The starting design is a nanobody that sits against an SIS domain-containing protein from Alteromonadaceae, gripping it mainly through CDR2 and CDR3.

Target sequence: MQDLIKQSFTESIQSKIVAADMLADAIENAAQTIVNCLLQDKKVICCGDGIAYGVAATFTSMLVQPAGATRPSLPAVLLQGNNTQLSVSAGYNQAEYIYAEQLKIVAQPGDVLLVLASDPNNAVLTRTMEAAVANDMIIIAITGDDGGEVAGLISTNDIEIKIPANKPVRIVEVQQLIAHCLCDAIVNTLFPGSQ

Starting nanobody: QVQLVESGGGLVQAGGSLRLSCAASGRTDSIFTMGWFRQAPGKERESVAAILLPGGITHYADSVKGRFTISRDNSKNTVYLQMNSLKPEDTAVYYCAASDRVTLRPSPDRDYWGQGTQVTVSS

Backbone model:
């Protein structure tokens, strides 16, 4: 029992150490991309698959409702299913488009799509990314392993942050740290001295 | 409930300088961006410069880059536009704008506007 627990901690720590060396520049570029997006009167649209959904929700909340409330809310939207969409999508066998359909309603050219993929082959995410391309959005994708199908949808103007981990739970642990780093960098850039 | 008062406009020779001021009053604690727009006769209103008040991040139209400087005095809730190397095509009514959103692109239908100040650049 304890050896398995200690192994999980070791894996998470090692993934974070390697990610810091590999991903710092990409994380900085992602933060700057979001800053530029916000300064152009655009917004961030966030989504995540399965256990990564919680990271997307946390990141969205950190931008919209800052702790301590000394800065204004920043425009961020979490993609999530609602009861009406789930009922209609199930009836037409189109559940993989639930996020993509929401995106089409709220997206504007120049908005950023933040994609948190614990499974980078998840069809809900890839359909959402296809819709983002069709709406002239910038994509920031935080993935793992080899980047999967998500990596194949990244263009030269997009950002891929590929975490050096292959277990979804290890990927999400690093994704949460990156989400905190992104929020800190964005807020420090827009509101220096407010933290 | 924000009021904006522009000042500093006038007549100047080409190559000269002017400094515009915009004083904000009312509920200024909710204002995060201020900027300048201009409208020449027969033309649409165009963005000139904007500043994000907390961080001081600025944006300039390409036509004024290197010649105009936007700055702020937060103690007086005032934003300035220093206009150097003025050209006849800079002749316009200059409007101050303020936004309660974090943006460098204030918009006419969502934000606060002053009444404008005339700038005339003679050749």
């Amino acid at each position: 029992m304890q050896d398995l627990i200690k192994q999980s901690f070791t894996e998470s720590i090692q993934s974070k150490i390697v990610a810091a060396d590999m991903l710092a520049d990409a994380i900085e570029n992602a933060a700057q991309t979001i800053v530029n997006c916000l300064l152009q009167d655009k917004k961030v649209i966030c989504c995540g698959d399965g256990i990564a959904y919680g990271v997307a929700a946390t990141f969205t909340s950190m931008l919209v409702q800052p702790a301590g409330a000394t800065r204004p809310s920043l425009p961020a939207v979490l993609l999530q299913g609602n009861n009406t969409q789930l009922s209609v999508s199930a009836g037409y066998n189109q559940a993989e488009y639930i996020y993509a359909e929401q995106l089409k309603i709220v997206a504007q050219p120049g908005d950023v799509l933040l994609v948190l993929a614990s499974d980078p082959n998840n069809a809900v995410l890839t359909r959402t990314m296809e819709a983002a391309v069709a709406n002239d959005m910038i994509i920031i994708a935080i993935t793992g392993d080899d980047g999967g199908e998500v990596a194949g949808l990244i263009s030269t103007n997009d950002i891929e942050i590929k975490i050096p981990a292959n277990k979804p739970v290890r990927i999400v642990e690093v994704q949460q740290l990156i989400a905190h780093c992104l929020c800190d960098a964005i807020v420090n850039t827009l509101f220096p001295g407010s933290q | 409930q924000v009021q904006l008062v522009e000042s500093g406009g006038g007549l100047v020779q080409a190559g000269g300088s002017l400094r515009l001021s915009c004083a904000a009053s009312g509920r200024t604690d909710s204002i995060f961006t201020m900027g300048w727009f201009r409208q020449a006769p027969g033309k649409e209103r165009e963005s000139v410069a904007a500043i994000l008040l907390p961080g001081g991040i600025t944006h300039y139209a390409d036509s004024v880059k290197g010649r105009f400087t936007i700055s702020r005095d937060n103690s007086k809730n005032t934003v300035y536009l220093q206009m150097n190397s003025l050209k006849p095509e800079d002749t316009a009514v200059y409007y101050c704008a303020a936004s309660d959103r974090v943006t460098l692109r204030p918009s006419p239908d969502r934000d606060y506007w002053g009444q404008g100040t005339q700038v005339t650049v003679s050749s």

Residues are numbered sequentially along each chain, without an antibody numbering scheme. Every structure and binding effect described here is computed, not measured.

In CDR3, the binder's Val102 lies against a hydrophobic patch formed by the target's Leu74, Leu190 and Phe191. Nearby, binder residues Arg101 and Thr103 engage target Asp41, Leu104 holds Leu39, and Arg105 hydrogen-bonds to Gln40. From CDR2, Leu52 meets the target's Leu190, Pro54 meets Phe191, and Ile57 meets Leu39 and Thr189. CDR1 adds Phe32 against target Pro72. Each variant is built on the best design so far, the incumbent, and compared with it.

With L104V, predicted affinity falls. The binder's Leu104 rests against target Leu39, and their backbones share a hydrogen bond. With valine, no reliable pose emerges. A shorter side chain that branches beside the backbone may fit this spot poorly.

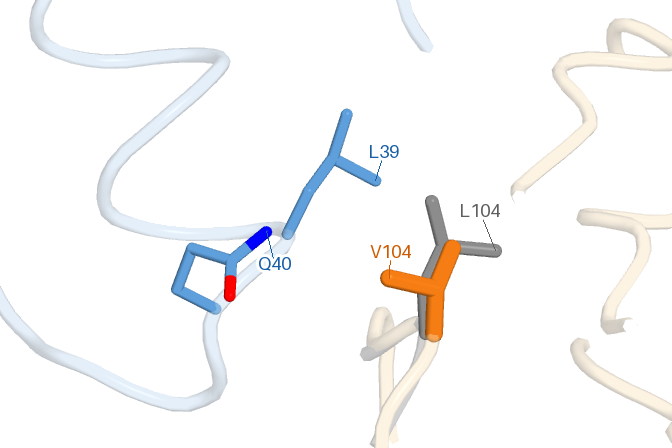
L104V near target Leu39 and Gln40, with the old side chain in gray, the new one in orange and target residues in blue. Dashes in these pictures mark polar contacts in a single prediction; the text counts only contacts that most of the models share.

L104I underperforms in silico and also leaves the pose uncertain. Isoleucine matches leucine in size but branches like valine, which suggests that shape matters beside the target's Leu39.

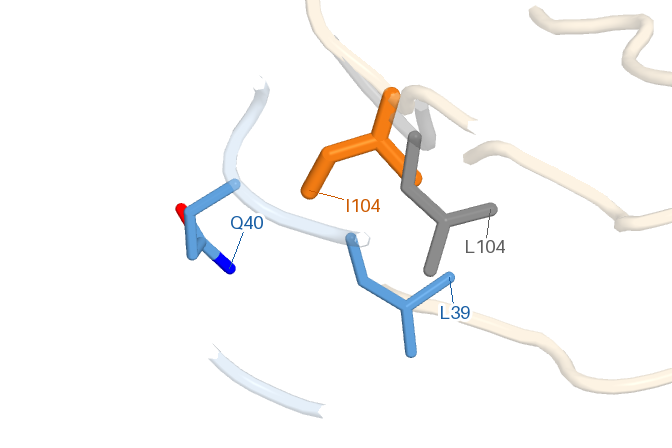
L104I beside target Leu39 and Gln40.

V102L comes out far behind in the prediction. Leucine adds only one carbon to the valine lying against target Leu74, Leu190 and Phe191, yet the binder can no longer be placed with confidence. The patch probably allows little extra length.

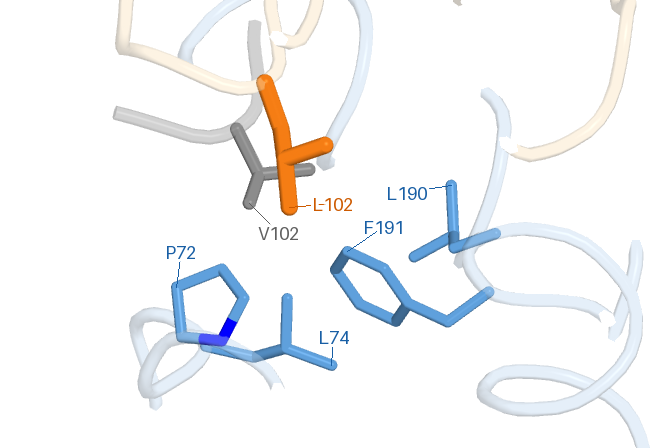
V102L among target Pro72, Leu74, Leu190 and Phe191.

D29F, in CDR1, is expected to be a weaker binder. Asp29 has no lasting contact with the target, and the variant has no dependable pose, so contacts do not explain the loss.

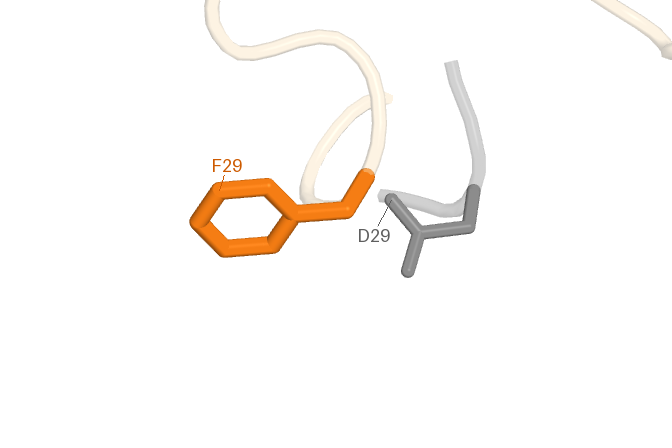
D29F, with no target residue near enough to draw.

Predicted affinity falls sharply with V102W. Valine's contacts give way to an uncertain pose. Tryptophan is chemically suited to a hydrophobic patch, but its double ring is probably too bulky here.

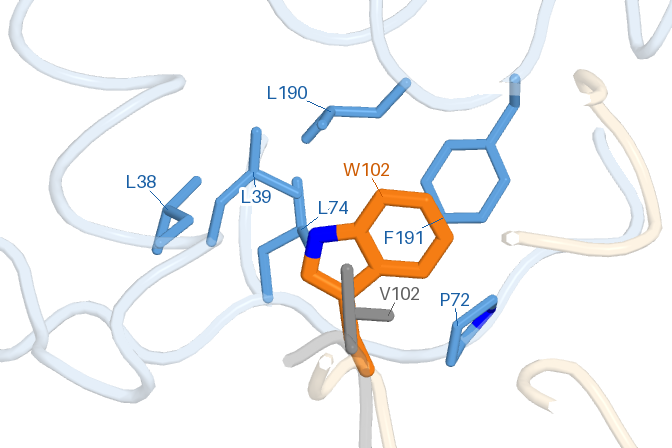
V102W with target Leu38, Leu39, Pro72, Leu74, Leu190 and Phe191.

G55S outperforms the starting design in silico. Gly55, in CDR2, only grazes the target's Leu190 and Pro192, whereas serine settles against both. A small side chain plausibly fills space that glycine leaves empty. This variant becomes the incumbent.

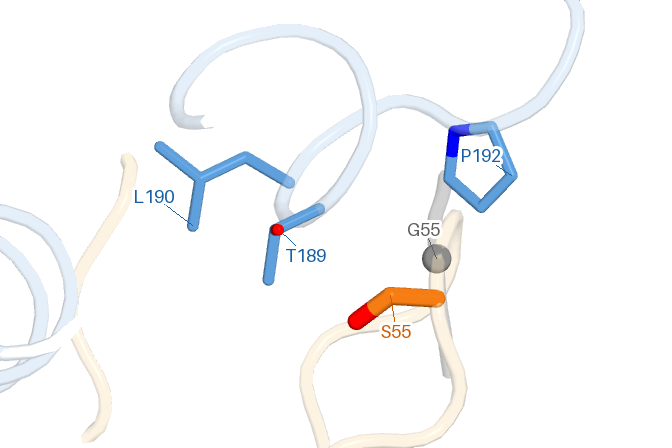
G55S beside target Thr189, Leu190 and Pro192.

P54S leaves predicted affinity about level. Serine keeps proline's contact with target Phe191 and adds a hydrogen bond to the backbone of Leu190, while the binder's Phe32 loses a contact it has with Phe191 in the incumbent. Gain and loss may cancel, and Pro54 stays.

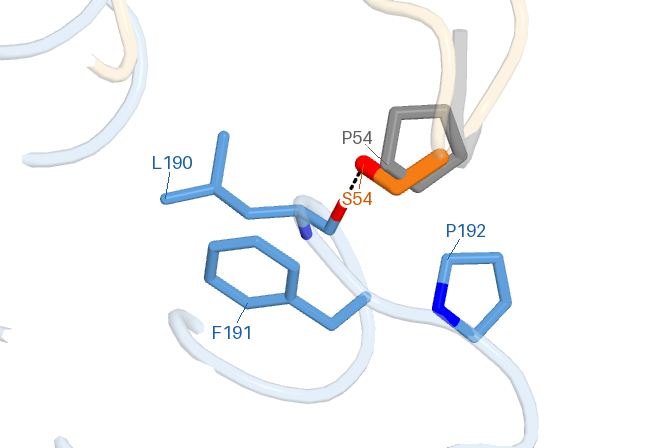
P54S beside target Leu190, Phe191 and Pro192.

L104F comes out behind in the prediction. Phenylalanine preserves both the backbone hydrogen bond and the packing with target Leu39, but the binder's Arg105 no longer lies against Gln40. The larger ring may unsettle its neighbor. Leucine's size and shape together seem to suit this position.

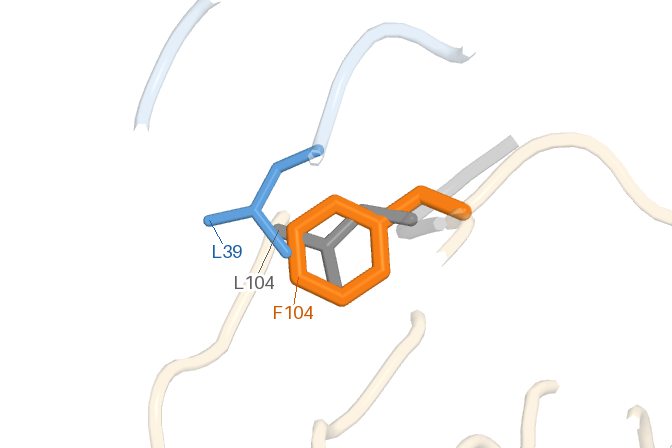
L104F against target Leu39.

V102Y is expected to be a much weaker binder. Tyrosine retains the target's Leu74 and Phe191 and reaches Leu38 and Pro75, but gives up Leu190. As with leucine and tryptophan, the likely trouble is size, and new contacts do not make up for it.

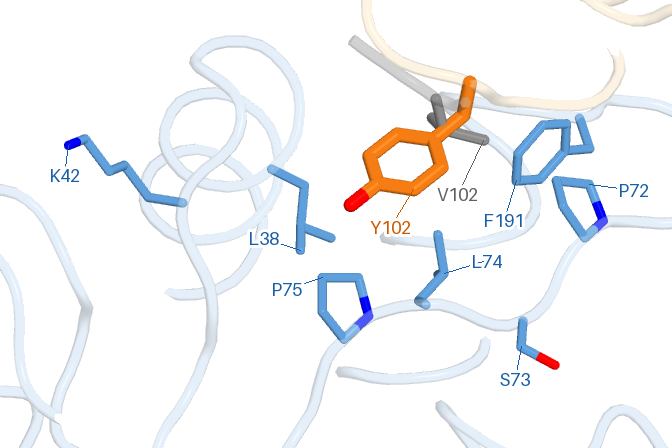
V102Y with target Leu38, Lys42, Pro72, Ser73, Leu74, Pro75 and Phe191.

P54N underperforms by a wide margin in silico. Where proline rests on target Phe191, asparagine merely brushes Leu190, Phe191 and Pro192. The binder's Leu52 also shifts from Leu190 to Leu39. Since serine is tolerated, the larger amide is a likelier cause than polarity alone.

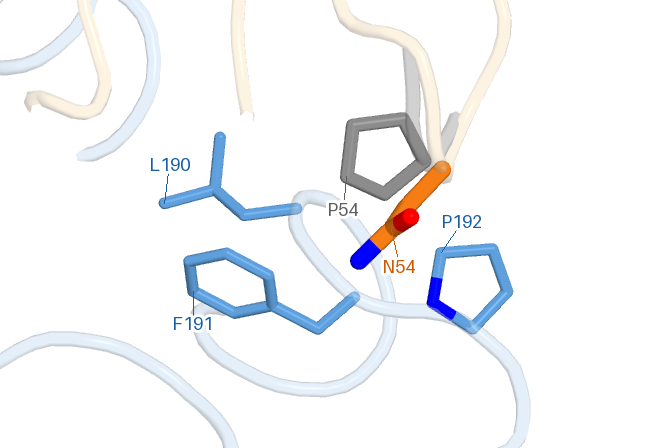
P54N near target Leu190, Phe191 and Pro192.

When P54S is combined with P106L, predicted affinity rises. Ser54 again bonds to the backbone of target Leu190 and touches Phe191, and binder Phe32 again loses Phe191. Position 106 has no steady target contact as either residue, but the binder's Arg110 gains a salt bridge to Asp41. Because P54S alone is neutral, removing Pro106 may help by letting CDR3 rearrange, although P106L is not tested by itself. Both mutations enter the incumbent.

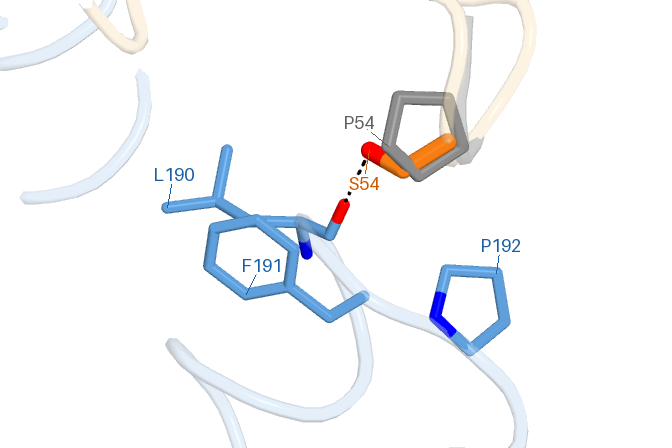
P54S with target Leu190, Phe191 and Pro192.

S54G is expected to be a weaker binder. Glycine loses the hydrogen bond to target Leu190 and the contact with Phe191, and just skims Pro192. Position 54 appears to need a compact side chain that reaches Phe191, as proline and serine do.

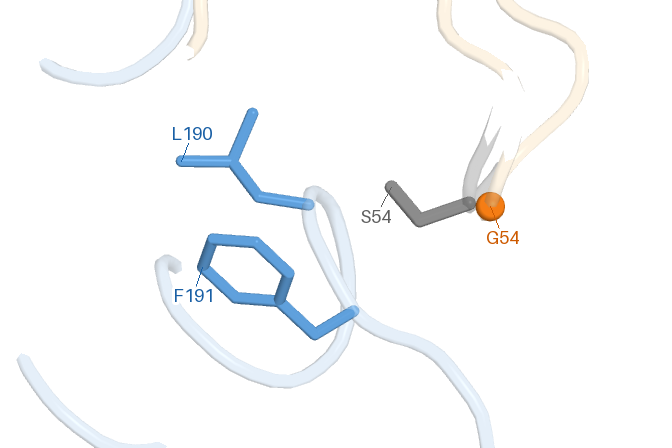
S54G near target Leu190 and Phe191.

V102P comes out roughly even in the prediction. In the incumbent, valine touches the target's Pro72, Leu74, Leu190 and Phe191, while proline keeps only Pro72 and Phe191. That this costs so little suggests that staying compact matters more than covering the whole patch. Val102 is retained.

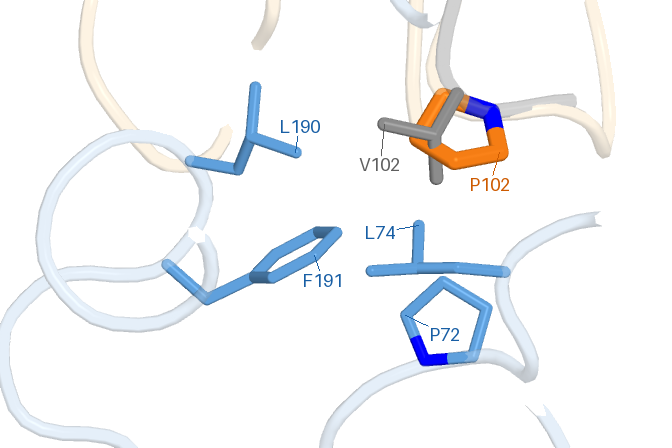
V102P among target Pro72, Leu74, Leu190 and Phe191.

T33A outperforms the incumbent in silico and replaces it. Neither threonine nor alanine at this CDR1 position makes steady contact with the target. Elsewhere in the binder, however, Leu52 gains a contact with target Leu39, and Arg105 forms a backbone-to-backbone hydrogen bond with it. The smaller residue may let the neighboring loops seat more closely.

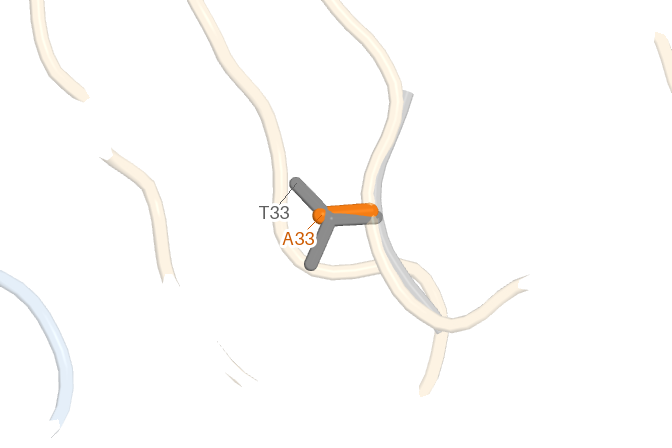
T33A, with no target residue close enough to show.

Under R110W, predicted affinity falls. Tryptophan cannot replace arginine's salt bridge with the target's Asp41 and finds no stable contact of its own. The binder's Val102 also loses Pro72, Leu74 and Leu190, so the charge pair may help hold CDR3 over the hydrophobic patch.

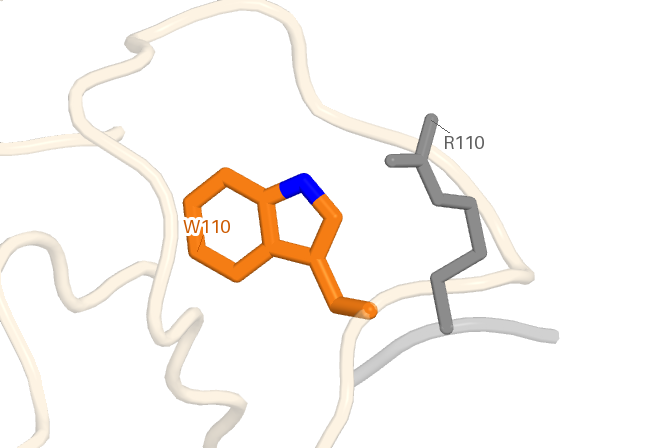
R110W, with the old binder overlaid on the new pose and no target residue near enough to draw.

I57H together with L104F comes out far behind in the prediction. Ile57 lies against target Leu39, whereas the more polar histidine only grazes Thr189. Phe104 keeps leucine's hydrogen bond and packing with Leu39. The binder's Phe32 gains Phe191, but Leu52 loses Leu190, Val102 loses Leu74, and Arg105 loses its backbone bond to Leu39. L104F alone is unfavorable in an earlier incumbent. I57H may add to the damage, but its share is not isolated.

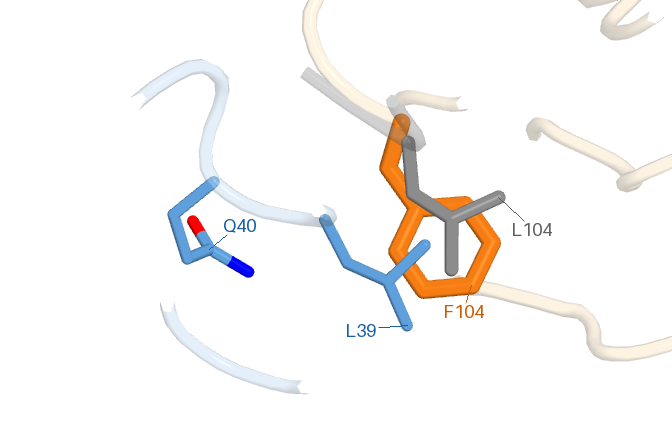
L104F beside target Leu39 and Gln40.

The best design overall carries T33A, P54S, G55S and P106L. It is expected to be a much stronger binder than the starting design, and its interface is modelled with confidence.

Final nanobody: QVQLVESGGGLVQAGGSLRLSCAASGRTDSIFAMGWFRQAPGKERESVAAILLSSGITHYADSVKGRFTISRDNSKNTVYLQMNSLKPEDTAVYYCAASDRVTLRLSPDRDYWGQGTQVTVSS

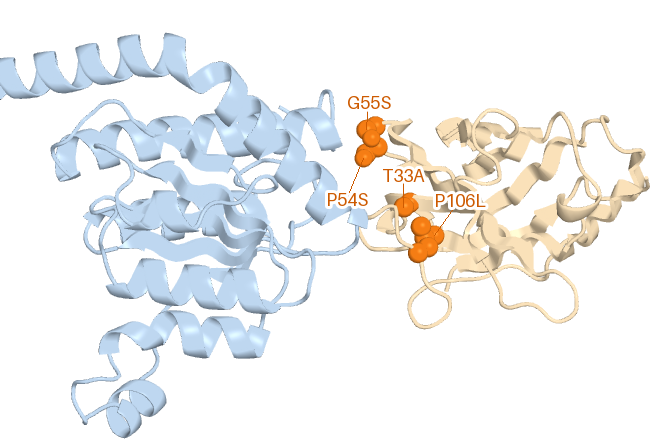
The final complex, with the target in pale blue, the binder in pale orange and the side chains that differ from the start as orange spheres.

For this target, the predictions favor closely fitted side chains on the hydrophobic surface and positive charge beside Asp41. Binder position 102 should stay compact, as valine or proline, against the target's Pro72 and Phe191, with valine also reaching Leu74 and Leu190. Leucine is preferred at 104, where it joins Leu52 and Ile57 around target Leu39. The backbones of binder residues 104 and 105 hydrogen-bond to Leu39, and Thr103 bonds to the backbone at Leu39 and Asp41. Arg101 and Arg110 pair with the target's Asp41. Arg105 bonds to Gln40, though it sits close to the like charge of target Lys42.

In CDR2, small side chains are favored: Ser54 bonds to the backbone of target Leu190 and touches Phe191, while Ser55 rests on Pro192. In CDR1, Phe32 covers target Pro72. Away from direct contact, alanine is favored at 33, and leucine at 106 in combination with Ser54.

The predictions argue against leucine or aromatic residues at 102, valine, isoleucine or phenylalanine at 104, glycine or asparagine at 54, phenylalanine at 29 and tryptophan in place of Arg110. Histidine at 57 is suspect, though tested only in combination. Wherever a large aromatic side chain is introduced, predicted affinity falls.